Q: The target is an archaeal thioredoxin: MSRPVLTDFFATWCGPCKMQTPILEELKEKLGEQVEIRKVDVDQNMEAAMKYGIRVVPTLIIEKDGEVKEKLEGVTRADALEQLLKPLIEEE

The starting nanobody, numbered sequentially along its chain, is: QVQLQESGGGLVQPGGSLRLSCAASGDVLSIQAVGWYRQSPGKQRELVATISVLGFLYHVYSVKGRFTISRENAKNAWYLQMNSLKPEDTGVYYCHATFYDGGDSWGQGTQVTVSS

Predicted starting complex, target first:
């Protein structure tokens, strides 16, 4: 499967991280199966956070075919994410 | 069971710097993260920055690049280094701790005034 993967690195103590969740739900409703959305709690998944160099939460990582395409620190709006994801969805 | 004591506030000119300190006592091993909130005149209290005991961070966009939050493990102390201060940074700054069990605790606040 060649769809892009968007991973939301978050923490439970991070109030602004909670704002990212409904944005990702809106994005998933719009893009459907064209994108895979994952959520990772950095305090429970330190190894994953270190792998991507995550220090700030929330951070979104967009990958395609195992290659990191975007690293976005802070709450990111659905329209911005859609603009970044659409070209990756259209790639083979 | 955790007490938080802020210090380091004061009057400073625009462009100046201050370093706020928050000392924790009591059941400090229960702390998951410590952050700083501020309340400007006529506004509600807003989150400025947070750091977890594991070192993960959040800071609000308006202070990015100007404020740095840090922790000194040996002293159970947290710091907010505030550089390039602006009049809109004026307010009461509160230390806030969150706990693994979901509770929280607040300090009493320290006044920061940025004025020429």
């Amino acid at each position: 499967m060649s769809r892009p993967v968007l991973t939301d690195f978050f923490a439970t103590w991070c109030g602004p991280c909670k704002m990212q969740t409904p944005i990702l739900e809106e994005l998933k409703e719009k893009l459907g199966e064209q994108v895979e959305i994952r959520k990772v709690d950095v305090d429970q998944n330190m190894e994953a956070a270190m792998k991507y160099g995550i220090r700030v939460v929330p951070t979104l990582i967009i990958e395609k075919d195992g290659e990191v395409k975007e690293k976005l620190e802070g709450v990111t709006r659905a329209d911005a994410l859609e603009q970044l994801l659409k070209p990756l969805i259209e790639e083979e | 069971q955790v007490q938080l004591q802020e210090s380091g506030g004061g009057l400073v000119q625009p462009g100046g710097s201050l370093r706020l300190s928050c000392a924790a006592s009591g059941d400090v091993l229960s702390i998951q993260a410590v952050g700083w909130y501020r309340q400007s005149p006529g506004k509600q209290r807003e989150l400025v920055a947070t750091i977890s005991v594991l070192g993960f961070l959040y800071h609000v966009y308006s202070v990015k690049g100007r404020f740095t939050i840090s922790r000194e493990n040996a002293k159970n102390a947290w710091y907010l280094q505030m550089n390039s201060l602006k009049p809109e940074d004026t307010g009461v700054y509160y230390c806030h701790a969150t706990f693994y069990d979901g509770g929280d605790s607040w300090g009493q606040g320290t006044q920061v005034t940025v004025s020429s």

Every structure and every gain, loss or tie discussed here is a computed estimate, not a measurement.

What does methionine in place of Thr50, in the binder's CDR2, do?

A: The swap is predicted to be harmless, but brings no gain. Threonine rests against the target's Trp13, and the longer, flexible methionine does the same without finding another partner. Thr50 stays.

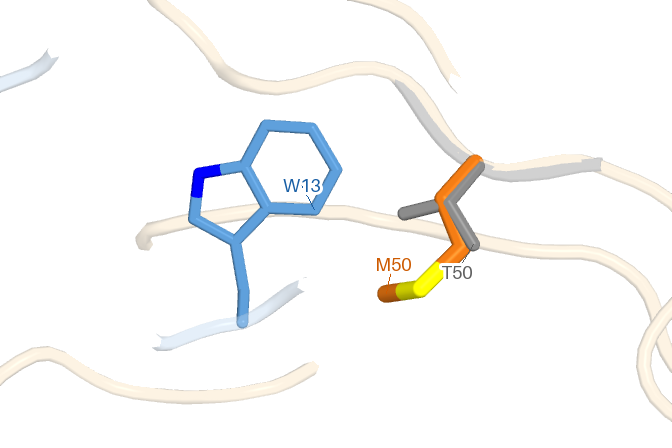
Methionine (orange) in place of Thr50 (gray) beside the target's Trp13 (blue). These views use one predicted model apiece and draw its polar contacts as dashes; the text follows the consensus of the predictions, so the two can differ.

Q: And lysine in place of Leu57, also in CDR2?

A: Predicted affinity falls sharply. Leucine touches the target's Val56, while its backbone hydrogen-bonds to the backbone of the target's Arg55 and Val57. The mutant cannot be placed reliably, perhaps because lysine brings a positive charge close to Arg55.

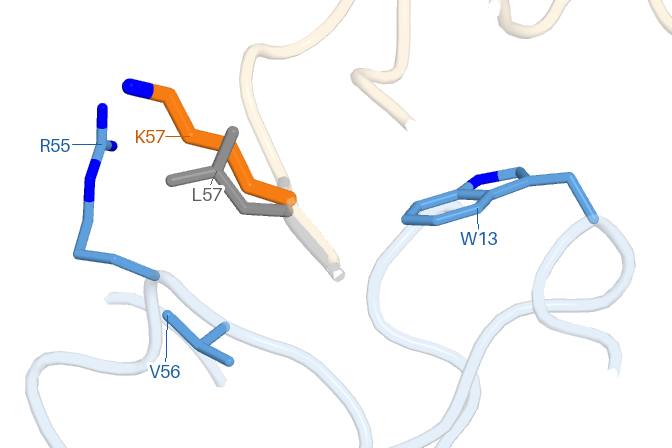
Lysine in place of Leu57, with the target's Trp13, Arg55 and Val56.

Q: What about glutamate in place of Leu57, together with threonine in place of Val28 in CDR1?

A: This mutant scores above the start and becomes the best design so far. Glu57 keeps both backbone pairings but gives up the contact with the target's Val56. Neither residue at binder position 28 touches the target consistently. A negative charge may suit the surroundings of the target's Arg55, though the two swaps cannot be credited separately.

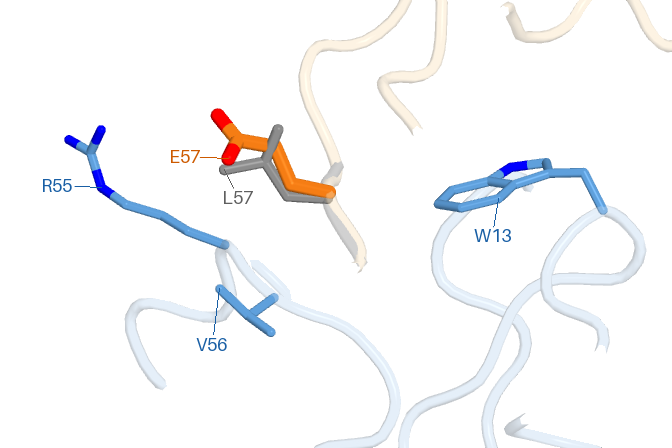
Glutamate in place of Leu57, with the target's Trp13, Arg55 and Val56.

Q: With those two carried forward, how does histidine in place of Thr50 fare?

A: It gives a large predicted loss. Threonine lies against the target's Trp13, whereas the histidine mutant has no dependable binding arrangement. Since methionine is tolerated, the trouble may be a rigid, polar ring that cannot bend out of the way.

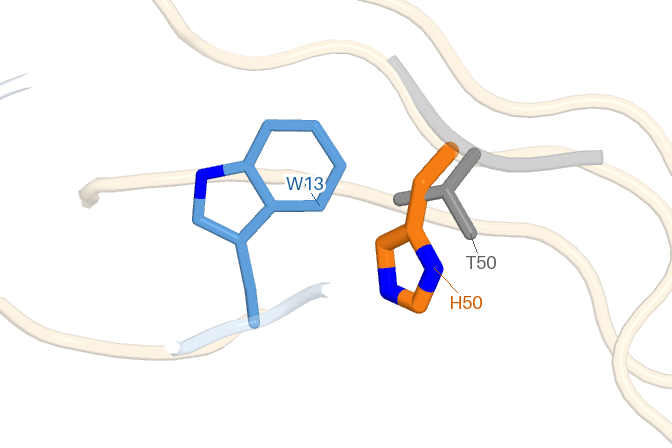
Histidine in place of Thr50, beside the target's Trp13.

Q: Suppose CDR2 takes lysine in place of Ser52 and threonine in place of Phe56?

A: The mutant scores far below the best design so far. Ser52 ordinarily sits against the target's Trp13, and Phe56 nestles among the target's Trp13, Val42, Met46, Ala49, Ile54 and Arg55. With both replaced, the docking is uncertain. Threonine seems too small for that largely hydrophobic patch, but the lysine could also be responsible.

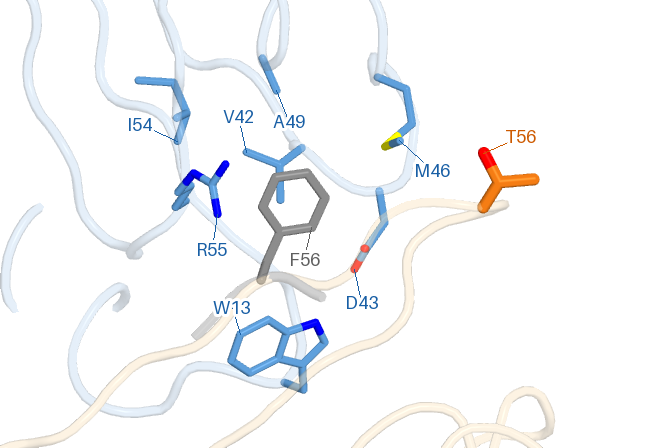
Threonine in place of Phe56, laid onto the earlier design's pose, with target residues including Trp13, Val42, Met46 and Ile54.

Q: How about alanine in place of Gly55 and leucine in place of Phe56?

A: Together they are predicted to be very harmful. The binder's Gly55 only grazes the target's Arg55, while Phe56 covers the hydrophobic patch, and no convincing complex emerges without them. Alanine could restrict the CDR2 loop, or leucine could fill the patch poorly.

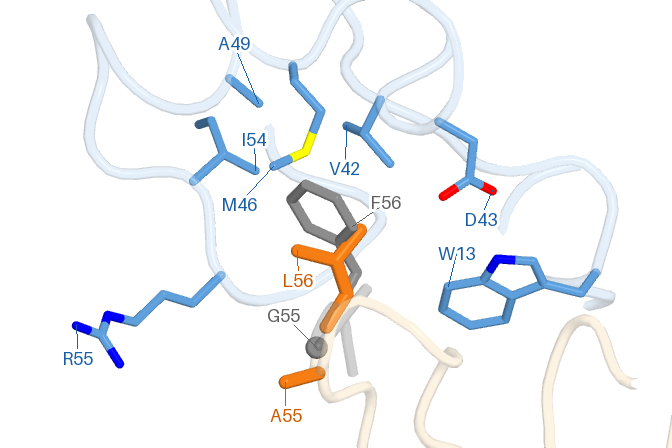
Alanine in place of Gly55 and leucine in place of Phe56, laid onto the earlier design's pose, near the target's Trp13, Met46 and Arg55.

Q: And leucine in place of Phe56 alone?

A: Predicted affinity again falls steeply, and the binder's placement is unresolved. This swap is therefore damaging enough by itself, which leaves the alanine's effect unknown. Leucine is hydrophobic too, so the patch probably needs the size and flat face of the aromatic ring.

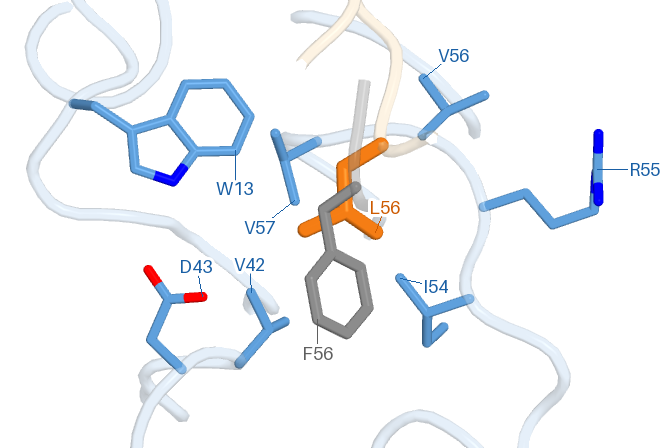
Leucine in place of Phe56, with target residues including Trp13, Val42, Ile54 and Arg55.

Q: What comes of methionine in place of Ser52 with histidine in place of Tyr58, both in CDR2?

A: The result is a large predicted loss. Serine's contact with the target's Trp13 and tyrosine's with the target's Pro16 give way to an uncertain complex. Methionine may crowd the tryptophan, or histidine may cover the proline less well, and this mutant cannot separate the two.

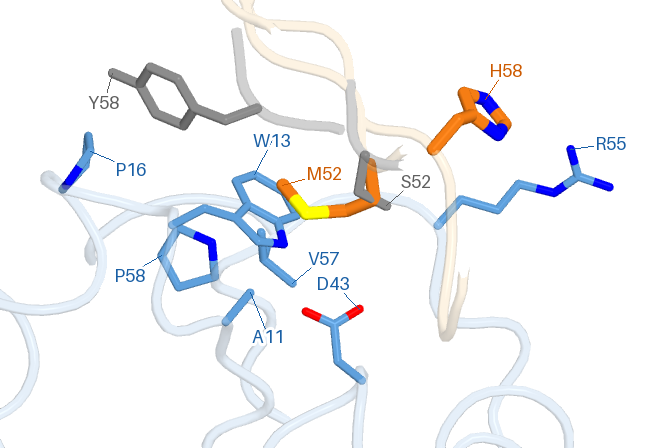
Methionine in place of Ser52 and histidine in place of Tyr58, laid onto the earlier design's pose, near the target's Trp13 and Pro16.

Q: What does phenylalanine in place of Ser52 do?

A: It scores far below the best design so far, with no trustworthy fit. Aromatic rings often stack well on tryptophan, but little serine already reaches the target's Trp13, so there may be no room for one.

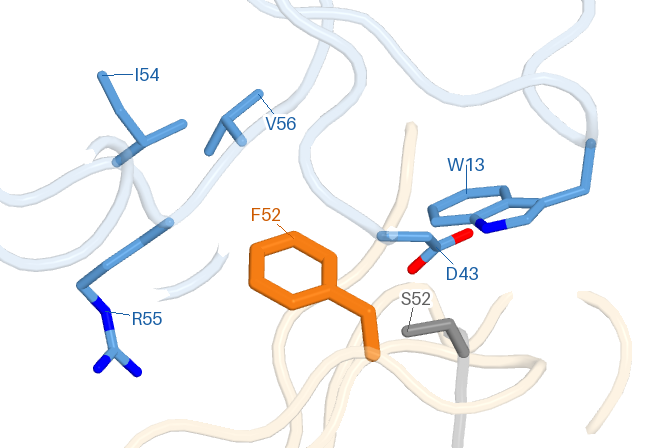
Phenylalanine in place of Ser52, with target residues including Trp13 and Asp43.

Q: How does the binder take tyrosine in place of Gln32, in CDR1, plus tryptophan in place of Glu57?

A: Predicted affinity falls a long way. Gln32 normally leans on the target's Trp13, and Glu57 pairs with the backbone of the target's Arg55 and Val57. The mutant has no clear position on the target. Either bulky ring might obstruct the fit, and the tryptophan also removes a negative charge.

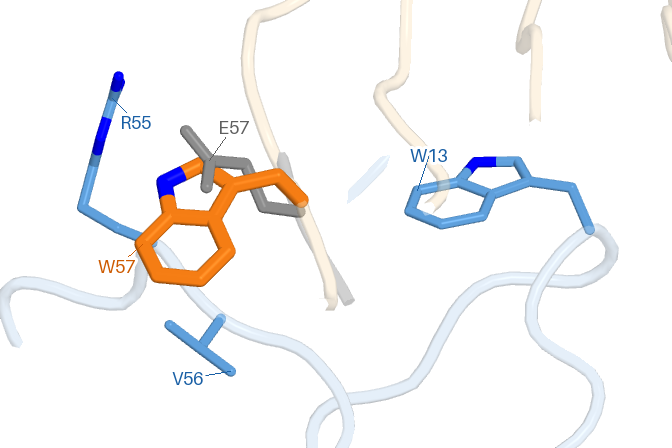
Tryptophan in place of Glu57, with the target's Trp13, Arg55 and Val56.

Q: In CDR3, what about valine in place of Thr98?

A: Predicted affinity is essentially unchanged. Threonine only brushes the target's Trp13, while valine, with a methyl where the hydroxyl was, settles against it. The binder's Glu57 also gains a salt bridge to the target's Arg55. These added contacts bring no clear benefit, and Thr98 stays.

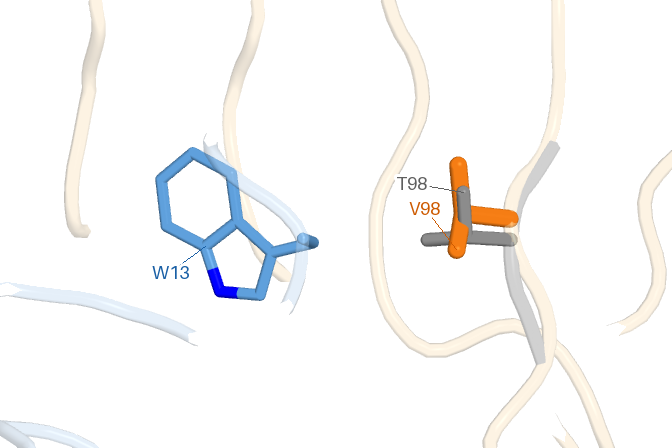
Valine in place of Thr98, beside the target's Trp13.

Q: And asparagine in place of Leu54, in CDR2?

A: That is a predicted gain, making this mutant the best design so far. Leucine merely rests against the target's Asp43, whereas asparagine hydrogen-bonds to it and touches the target's Met46. An amide is plausibly a better neighbor for a carboxylate than a hydrocarbon is. The binder's Gln32 also picks up a hydrogen bond to the target's Thr12.

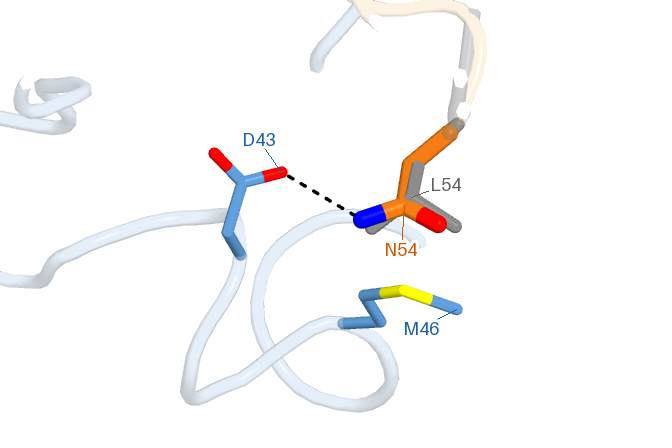
Asparagine in place of Leu54, with the target's Asp43 and Met46.

Q: Keeping Asn54, what happens with lysine in place of Gln32?

A: It scores below the best design so far. Like glutamine, lysine hydrogen-bonds to the target's Thr12 and lies against its Trp13, so the contacts do not explain the drop. Gln32 stays.

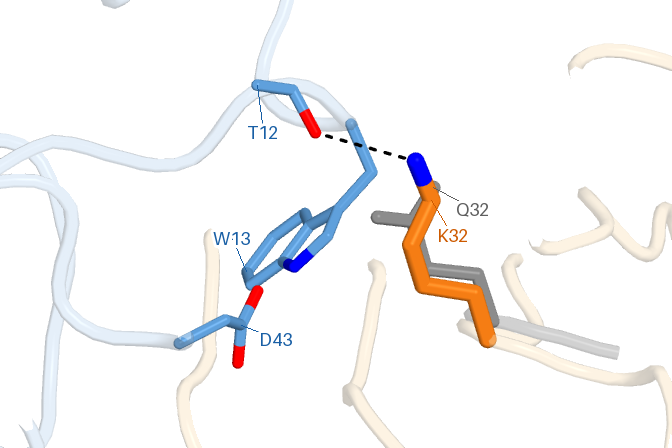
Lysine in place of Gln32, with the target's Thr12, Trp13 and Asp43.

Q: What about alanine in place of Ser52?

A: It is predicted to be very harmful. Serine touches the target's Trp13, but the alanine mutant finds no reliable seat. Alanine is smaller, so crowding cannot explain every loss at this position. Serine's hydroxyl may matter, perhaps by holding CDR2 in shape.

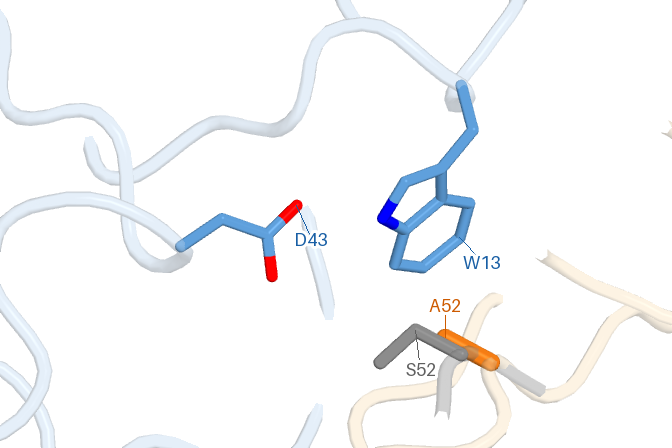
Alanine in place of Ser52, with the target's Trp13 and Asp43.

Q: And isoleucine in place of Thr98?

A: Predicted affinity rises, and this becomes the best design so far. Isoleucine turns threonine's glancing touch on the target's Trp13 into a firm hydrophobic contact. Valine also reaches that ring without a gain, so the extra carbon may improve the fit, although the valine mutant also lacks Asn54.

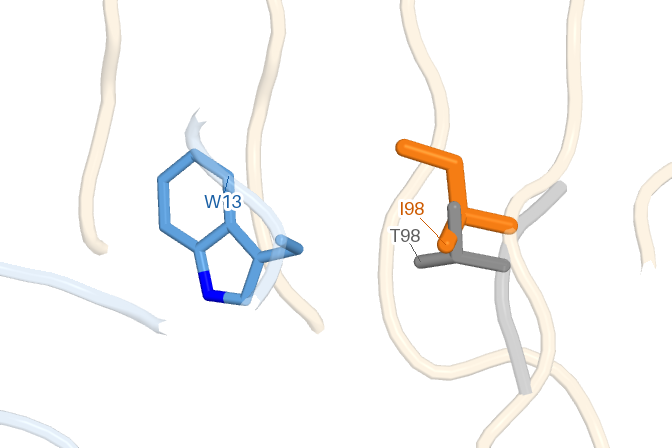
Isoleucine in place of Thr98, beside the target's Trp13.

Q: With Asn54 and Ile98 present, what does leucine in place of Phe56 do?

A: It brings a large predicted loss. Phenylalanine still spans the target's patch from Trp13 to Ile54, and with leucine the complex is again poorly defined. The gains elsewhere apparently cannot make up for the missing ring.

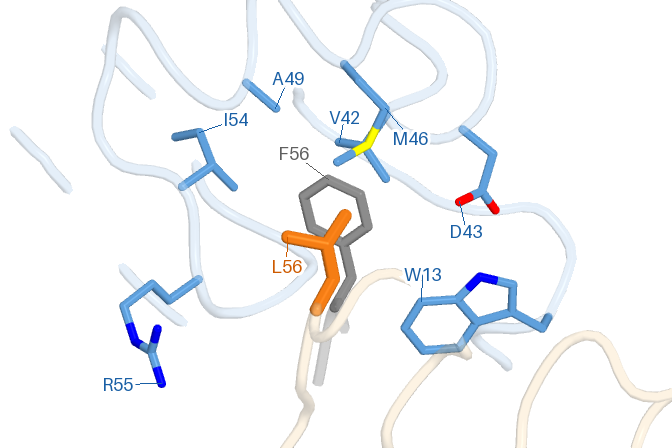
Leucine in place of Phe56, with target residues including Trp13, Val42, Met46, Ala49 and Ile54.

Q: Which design is best overall?

A: The one carrying Thr28, Asn54, Glu57 and Ile98. It scores far above the start, and its interface is predicted with moderate confidence.

Its sequence is: QVQLQESGGGLVQPGGSLRLSCAASGDTLSIQAVGWYRQSPGKQRELVATISVNGFEYHVYSVKGRFTISRENAKNAWYLQMNSLKPEDTGVYYCHAIFYDGGDSWGQGTQVTVSS

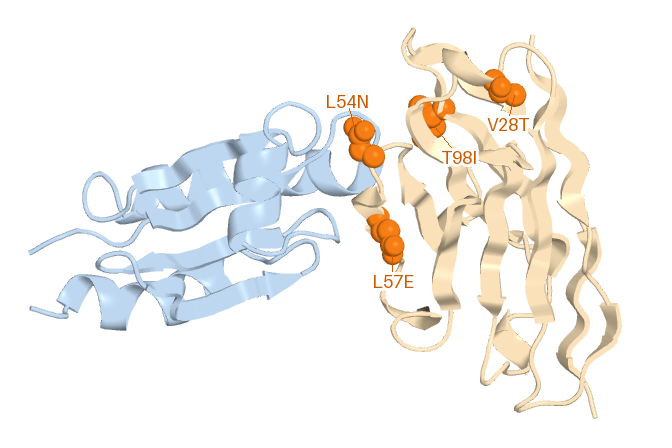
The final complex, with the target pale blue, the binder pale orange and the side chains that differ from the start as orange spheres.

Q: What does this target want from a binder?

A: The predictions favor a close fit around the target's Trp13, supplied by the binder's Gln32, Ala33, Thr50, Ser52, Phe56 and Ile98. Position 52 prefers serine, position 56 the phenylalanine that fills the neighboring hydrophobic patch, and position 98 a nonpolar side chain of isoleucine's size.

Around that core, they favor amides at binder positions 32 and 54, which hydrogen-bond to the target's Thr12 and Asp43. The binder's Glu57 pairs with the backbone of the target's Arg55 and Val57 and forms a salt bridge with that arginine, though its benefit is never tested alone. The binder's Tyr58 and framework Leu47 cover the target's Pro16, and framework Lys64 makes a salt bridge with the target's Glu73.

On the binder, the predictions argue against lysine at 32 or 57, histidine at 50, either shrinking or enlarging Ser52, and trading the ring of Phe56 for a smaller side chain.